Nanobody substitutions against a Microbacterium Ig-like domain

The starting design is a 123-residue nanobody set against a strand and nearby loops of an Ig-like domain-containing protein from Microbacterium. All structures and binding outcomes here are computed, not measured. Numbering runs sequentially along each chain, without an antibody scheme.

Target: MLRALDPAESPASDAYRVPWHVDRDDPAHPLIVNESPDALTYVRIHVADGDHAPDRESWGRMGPGESRELCLCGCDLDDTTVTITWFRADGELEWAWAFVL

Starting design: QVQLVESGGGLVQAGGSLRLSCAASGRTSKFLFMAWFRQAPGKEREFVAAVIRFAPNKYADSVKGRFTISRDNAKNTVFLQMNSLKPEDTAVYYCAAGRELGMNITTSDAEYWGQGTQVTVSS

Here is the predicted structure of the unmutated complex.
């Protein structure tokens, strides 16, 4: 279950399932899939790699079932953290979700 | 396979201290976070504290200033130093770890769990 970026009480949360699936078959090129039934908007990818400043990519709108490949070329995968931020199609709250490879 | 093993629980008087340890084995270099949760009798499991790669440690409001989480990077071991313990801290404390995390840390984020260690704080 996800929570919005603003702080929320632990026992009270929106029942919003994580929309993302990460296919790690090739960890240098993970496939990121919107597995939810909803379009996600203003999707941004933030890549942090050790001491380097985070890179950011704008992916825009991703419809249900849409996937995109993220190239982590040149990254040290053991030191890489990826953060996805997005909005729900009719929402004003920005959501965040992070993963490692 | 990944295993998490907690230790350090016990009985302590209110105002006392305990230090919990969680040792991770297996593919431990792949965690985004390691965390402590706790579950008091009749209550739901709740977040206590976490170490997160490349982010500040995170604490539940109820334990801020009293508990300190730390990590031994070389051994992939996480510690929870619990000071100024209160009877309401009585619970089974669970170590958890995972590769994926949202803004708030919940039980659904954890891929791996330890067996738990009992902490009992008497008045």
């Amino acid at each position: 279950m996800l929570r919005a970026l603003d702080p929320a009480e632990s026992p009270a949360s929106d029942a919003y399932r994580v929309p993302w699936h990460v296919d790690r078959d090739d960890p240098a090129h993970p496939l990121i899939v919107n597995e939810s039934p909803d379009a996600l908007t203003y999707v941004r990818i933030h890549v942090a790699d050790g001491d380097h400043a985070p890179d950011r990519e704008s992916w825009g709108r991703m419809g249900p079932g849409e996937s995109r490949e993220l190239c982590l070329c040149g990254c040290d995968l053991d030191d890489t953290t990826v953060t996805i931020t997005w909005f729900r199609a009719d929402g004003e709250l920005e959501w965040a979700w992070a993963f490692v490879l | 396979q990944v295993q998490l093993v907690e230790s350090g629980g016990g009985l302590v008087q209110a105002g006392g201290s305990l230090r919990l340890s969680c040792a991770a084995s297996g593919r431990t270099s792949k965690f985004l976070f390691m965390a402590w949760f706790r579950q008091a009798p009749g209550k739901e499991r709740e977040f206590v504290a976490a170490v997160i790669r490349f982010a500040p440690n995170k604490y539940a409001d109820s334990v801020k200033g009293r508990f300190t989480i730390s990590r031994d990077n070389a051994k992939n071991t996480v510690f929870l130093q619990m000071n100024s313990l209160k009877p309401e801290d009585t619970a089974v404390y669970y170590c958890a770890a995972g590769r994926e995390l949202g803004m708030n840390i919940t039980t659904s984020d954890a891929e791996y769990w330890g067996q738990g260690t009992q902490v009992t704080v008497s008045s």

The binder's CDR3 residues 99 to 101 run alongside the target's Trp97 to Val100 and reach its Arg24. CDR1 and CDR2 pair positive charges with the target's Asp78 and Asp79, and rest against its Thr81, Ala98 and Val100. Each mutant is made from, and compared with, the baseline, meaning the best design so far.

1. Q: The binder's Leu101, in CDR3, shares a backbone hydrogen bond with the target's Ala98. Is L101V predicted to be better, worse or a tie? A: Worse. The hydrogen bond survives, and the binder's Lys30 gains contact with the target's Leu101, so the contacts do not explain the decline.

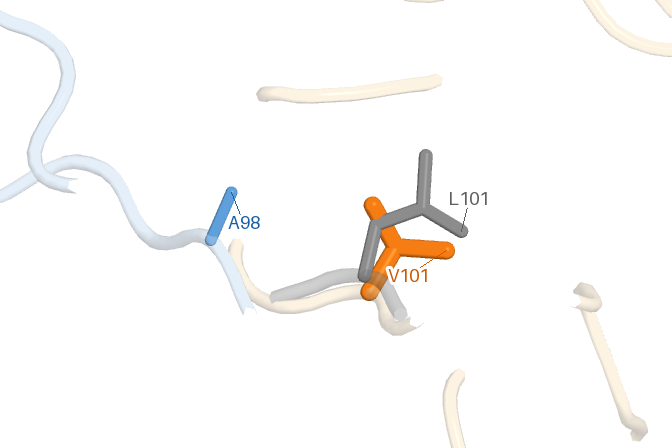
L101V near the target's Ala98, with the old side chain gray, the new one orange and target residues blue. Throughout, dashed lines are the polar contacts of just the one model drawn; the description keeps to bonds found in a majority of the models.

2. Q: The binder's Phe31, in CDR1, grazes the target's Val100. F31V: keep or toss? A: Toss; predicted binding worsens. The mutant has no reliable modelled placement. So light a contact hardly accounts for that, though the ring may have helped support CDR1.

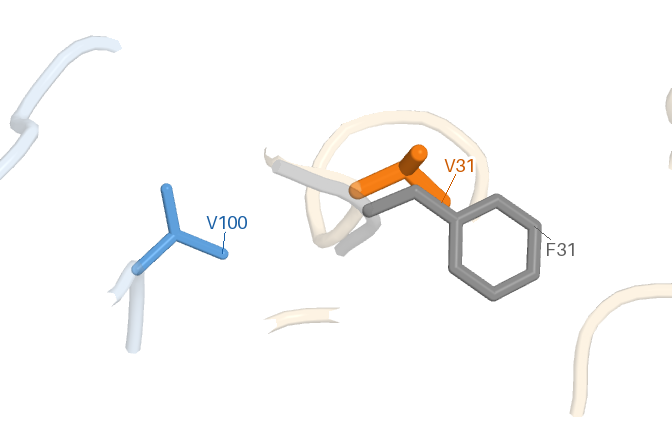
F31V beside the target's Val100.

3. Q: Besides Phe31 brushing the target's Val100, the binder's Gly102 in CDR3 lightly meets the target's Leu2, Ala96 and Trp97. Would F31I+G102D make the complex more or less stable? A: Much less stable, by prediction, with no dependable pose. A carboxylate may fit poorly where glycine lay near nonpolar groups, but neither substitution is tested alone.

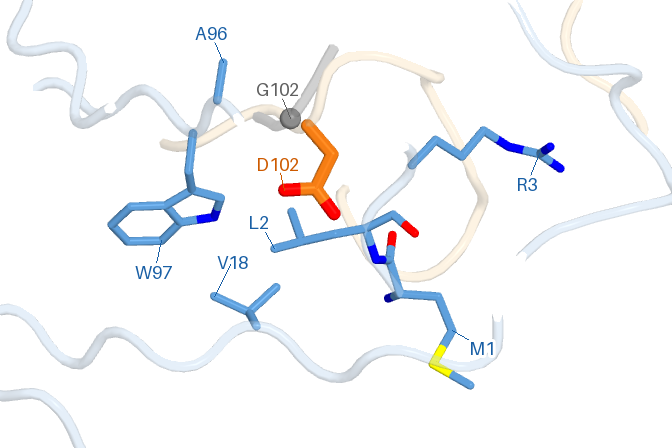
G102D overlaid on the earlier pose, with the target's Met1, Leu2, Arg3, Val18, Ala96 and Trp97.

4. Q: The binder's Phe54, in CDR2, rests on the target's Thr81, while its Leu101 bonds to the target's Ala98 backbone. Does F54G+L101I improve predicted binding? A: No; it is about the same, and the baseline stays. Gly54 makes no lasting contact, Ile101 keeps the backbone bond, and the binder's Leu32 gains the target's Phe99. The ring may be dispensable, or its loss may be offset.

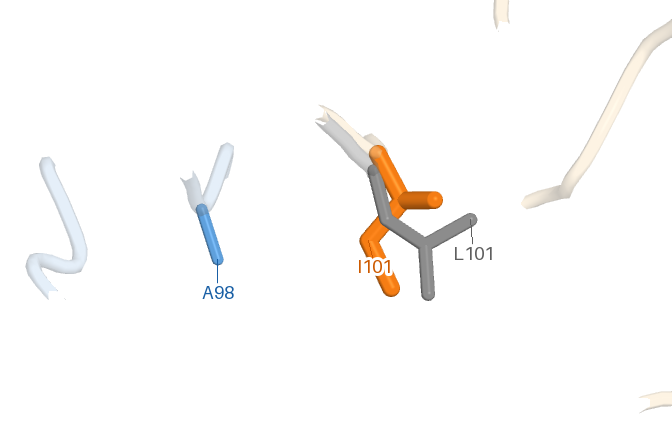
L101I next to the target's Ala98.

5. Q: In CDR1, Lys30 forms a salt bridge with the target's Asp78, and Leu32 lies against the target's Ala98 and Val100. Is K30R+L32M predicted to be better, worse or a tie? A: Better, and it becomes the baseline. Arg30 keeps the bridge and adds contact with the target's Leu101. Met32 covers the target's Thr81, Ala98 and Phe99, while the binder's Arg53 picks up Val100. The longer side chains probably fill this surface more fully, though their shares cannot be separated.

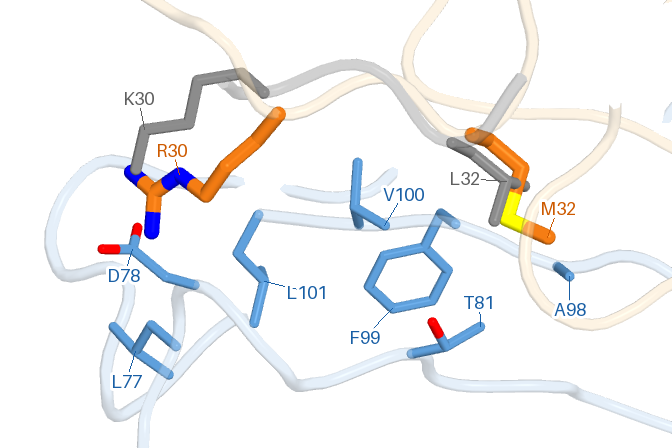
K30R+L32M among the target's Leu77, Asp78, Thr81, Ala98, Phe99, Val100 and Leu101.

6. Q: The binder's Glu100, in CDR3, forms a salt bridge with the target's Arg24 and presses against its Trp97 and Phe99. E100W: keep or toss? A: Toss; predicted binding worsens sharply, and no trustworthy pose emerges. Tryptophan might seem suited to aromatic neighbours, but it removes the charge pairing and is probably too bulky here.

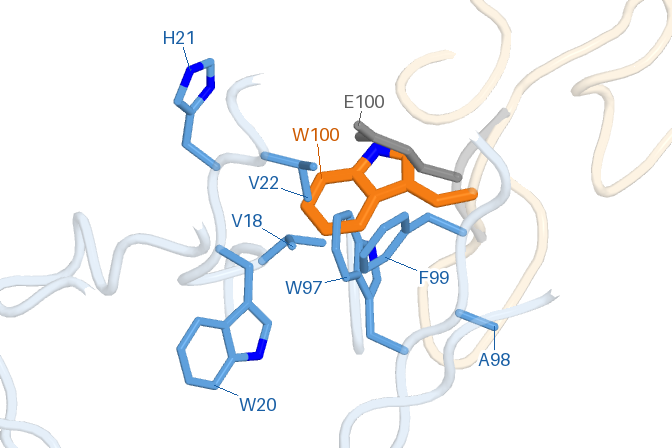
E100W overlaid on the earlier pose, with the target's Val18, Trp20, His21, Val22, Trp97, Ala98 and Phe99.

7. Q: The binder's Arg99, in CDR3, contacts the target's Arg24 despite their like charges, and both touches and backbone-bonds to the target's Val100. Would R99H make the complex more or less stable? A: Far less stable in the prediction, with its placement uncertain. Arginines can stack against each other, and that long side chain's packing may be worth more than any relief from repulsion.

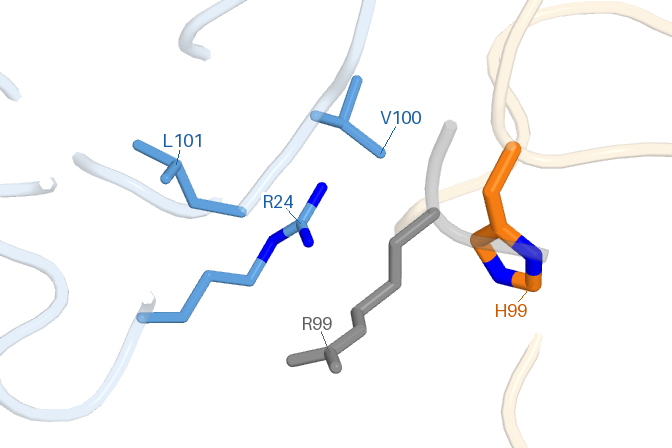
R99H near the target's Arg24, Val100 and Leu101.

8. Q: The binder's Ala55, in CDR2, has no consistent contact with the target. Does A55R improve predicted binding? A: Yes, and it is carried forward. Arg55 only skims the target's Ala98, while the binder's Arg30 gains the target's Leu77. Extra positive charge may suit this acidic target, but the contacts explain little.

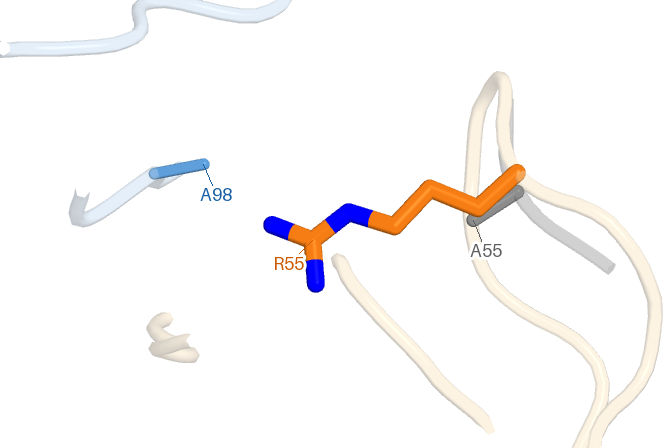
A55R beside the target's Ala98.

9. Q: The binder's Gly102 just brushes the target's Ala96 and Trp97. Is G102P predicted to be better, worse or a tie? A: Better, giving a new baseline with a shifted pose. Pro102 merely grazes the target's Ala8. However, the binder's Arg53 now hydrogen-bonds to the target's Thr81, Arg55 pairs with Asp6, and Arg99 bonds to the target's Leu101 backbone. The binder's Arg30 loses its own bond to that backbone and its packing against Leu77 and Asp78. Proline restricts the backbone, so it may hold CDR3 in a useful shape.

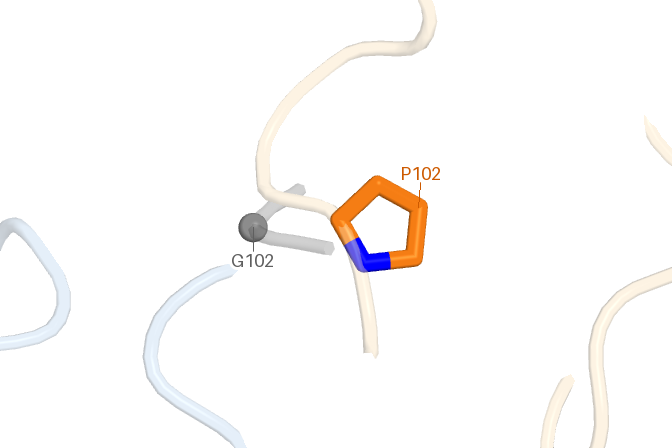
G102P with the old binder overlaid on the new pose and no target residue near enough to draw.

10. Q: The binder's Asn104, in CDR3, makes no sustained target contact. N104G: keep or toss? A: Either; predicted binding is about level, so the baseline stands. Gly104 also stays clear of the target, but the pose moves. The binder's Arg30 regains packing on Asp78, while Arg55 loses its bridge to Asp6 and Met103 leaves the target's Pro7 and Ala8. These changes may roughly cancel.

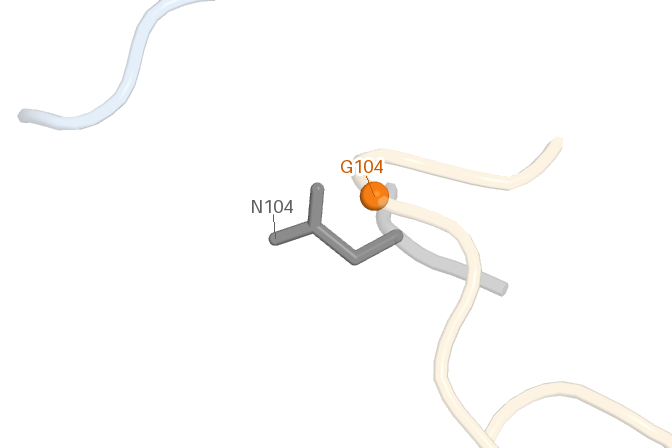
N104G, with no target residue near enough to draw.

11. Q: In CDR3, Leu101 lies on the target's Ala98 and bonds through its backbone to Trp97 and Ala98, while Met103 sits against the target's Pro7, Ala8, Arg17 and Val18. Would L101Q+M103Q make the complex more or less stable? A: More stable, as modelled, and both substitutions enter the baseline. Gln101 keeps those contacts and adds a side-chain hydrogen bond to the Ala98 backbone. Gln103 retains most of the packing, bonds to the backbones of the target's Tyr16 and Val18, and gains a backbone bond with Ala8. The binder's Arg55 trades its Asp6 bridge for contact with Ala4 and Leu5, including a bond to the Leu5 backbone. The amides likely satisfy exposed backbone groups as nonpolar side chains cannot, though neither is tested separately.

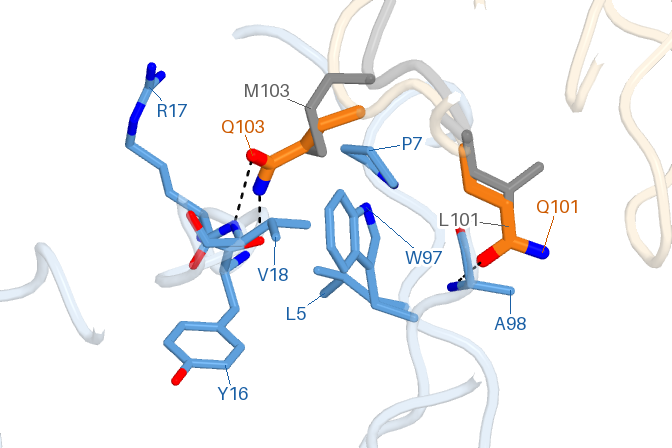
L101Q+M103Q with the target's Leu5, Pro7, Tyr16, Arg17, Val18, Trp97 and Ala98.

12. Q: Neither the binder's Phe31 nor its CDR3 residue Ser108 now touches the target consistently. Does F31I+S108E improve predicted binding? A: No; it is neither better nor worse, and is not adopted. Ile31 grazes the target's Val100, and Glu108 makes no lasting contact. Both seem peripheral in this pose. Tolerance of Ile31 here casts suspicion on Asp102 in mutant 3, although the baseline has changed.

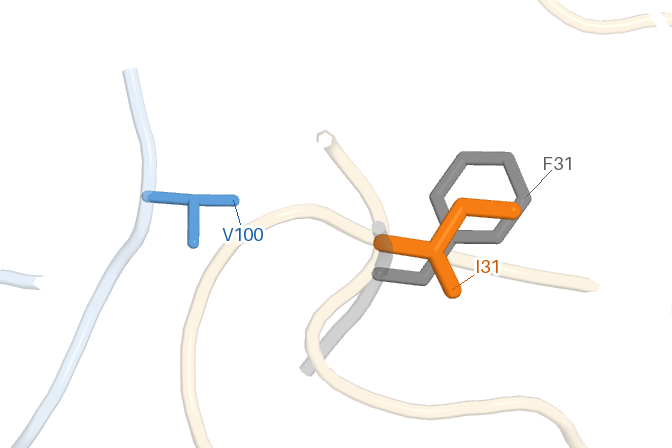
F31I near the target's Val100.

13. Q: The binder's Arg30 lies against the target's Asp78 and Asp79, forming a salt bridge with the latter, and its Pro102 brushes the target's Pro7. Is R30Y+P102S predicted to be better, worse or a tie? A: Far worse, with no credible pose. Tyrosine gives up the charge facing an acidic loop, and serine releases proline's restraint. Either or both could be responsible.

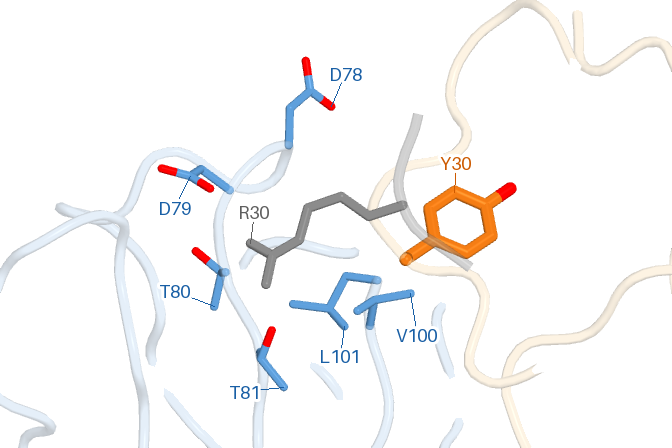
R30Y overlaid on the earlier pose, with the target's Asp78, Asp79, Thr80, Thr81, Val100 and Leu101.

14. Q: The binder's Glu100 still pairs with the target's Arg24 beside Trp97 and Phe99, and its Asn104 now skims the target's Pro7. E100F+N104E: keep or toss? A: Toss; predicted binding falls steeply, and the placement is unresolved. As in mutant 6, an aromatic ring replaces the salt bridge. That is the likelier cause, though Glu104 may contribute.

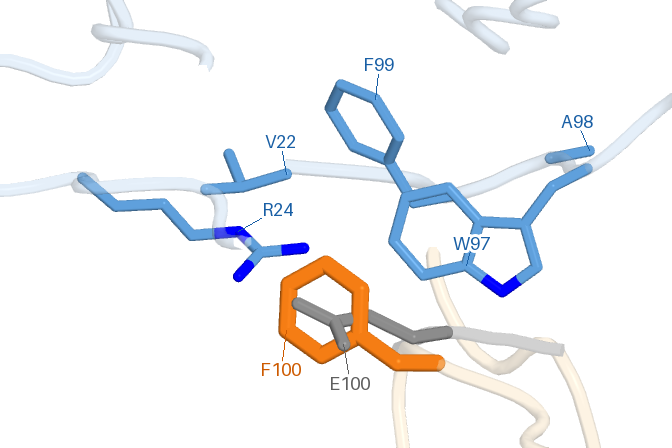
E100F overlaid on the earlier pose, with the target's Val22, Arg24, Trp97, Ala98 and Phe99.

15. Q: The binder's Arg99 engages the target's Arg24, Val100 and Leu101, and its Gln101 hydrogen-bonds to the target's Trp97 and Ala98. Would R99Y+Q101L make the complex more or less stable? A: Much less stable, by prediction, and no convincing pose appears. Leucine cannot make glutamine's side-chain bond, but earlier baselines accommodated it. With R99H also faring badly, losing Arg99 is the stronger suspect.

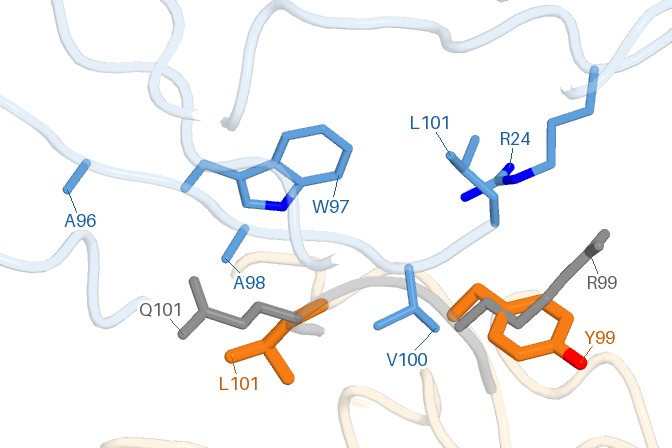
R99Y+Q101L overlaid on the earlier pose, with the target's Arg24, Ala96, Trp97, Ala98, Val100 and Leu101.

16. Q: The binder's Gln101 bonds to the target's Trp97 through its backbone, and to Ala98 through both backbone and side chain. Does Q101F improve predicted binding? A: No, it is a large regression. Phe101 keeps the backbone bonds and contacts the target's Ala4, Leu5, Pro7 and Trp97, but the side-chain bond disappears. The binder's Arg55 also loses its packing on Leu5 and its bonds to the Leu5 and Ala96 backbones. The ring probably crowds Arg55 out, replacing hydrogen bonds with less useful packing.

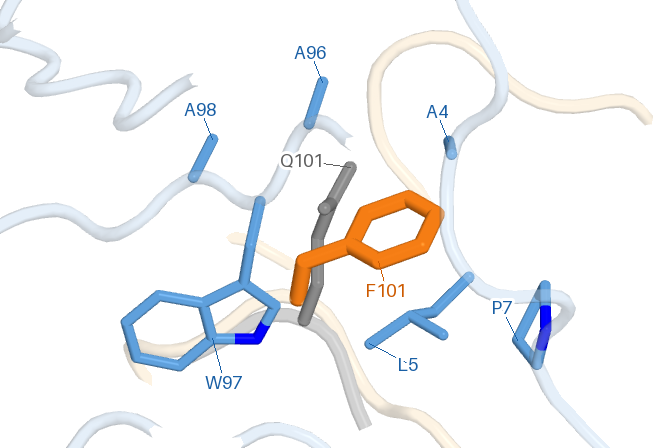
Q101F among the target's Ala4, Leu5, Pro7, Ala96, Trp97 and Ala98.

The best design overall is mutant 11, carrying K30R+L32M+A55R+L101Q+G102P+M103Q. It is predicted to bind far better than the start, with a confidently modelled interface.

Final design: QVQLVESGGGLVQAGGSLRLSCAASGRTSRFMFMAWFRQAPGKEREFVAAVIRFRPNKYADSVKGRFTISRDNAKNTVFLQMNSLKPEDTAVYYCAAGREQPQNITTSDAEYWGQGTQVTVSS

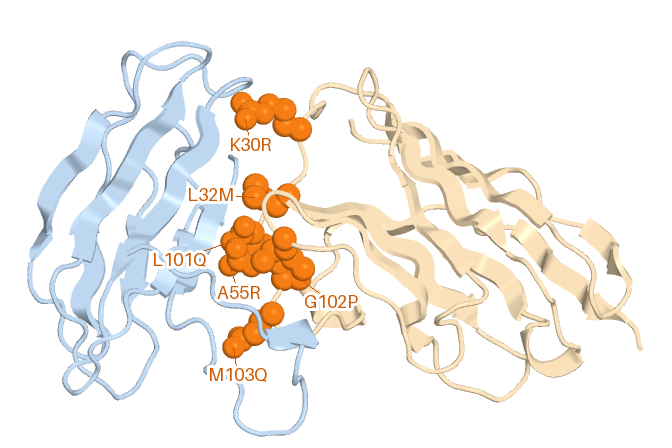
The final complex, with the target pale blue, the binder pale orange and side chains that differ from the start as orange spheres.

The predictions favor a CDR3 that hydrogen-bonds along the target's Trp97 to Leu101, with a long arginine at binder position 99 and glutamate at 100, both meeting the target's Arg24. They favor proline at 102, flanked by glutamines whose amides reach exposed target backbone at Ala98, Tyr16 and Val18.

Around that core, the modelled interface uses positive side chains: the binder's Arg27 and Arg30 face Asp78 and Asp79, Arg53 bonds to Thr81, Arg55 reaches the Leu5 and Ala96 backbones, and Lys58 pairs with Asp6. Flexible, nonpolar Met32 covers the target's Ala98 to Val100. Binder positions 31, 54, 104 and 108 look more forgiving, depending on the accompanying residues. The predictions disfavor aromatic rings at 99 to 101 and valine at 31 or 101, and, less certainly, aspartate at 102 or loss of the charge at 30.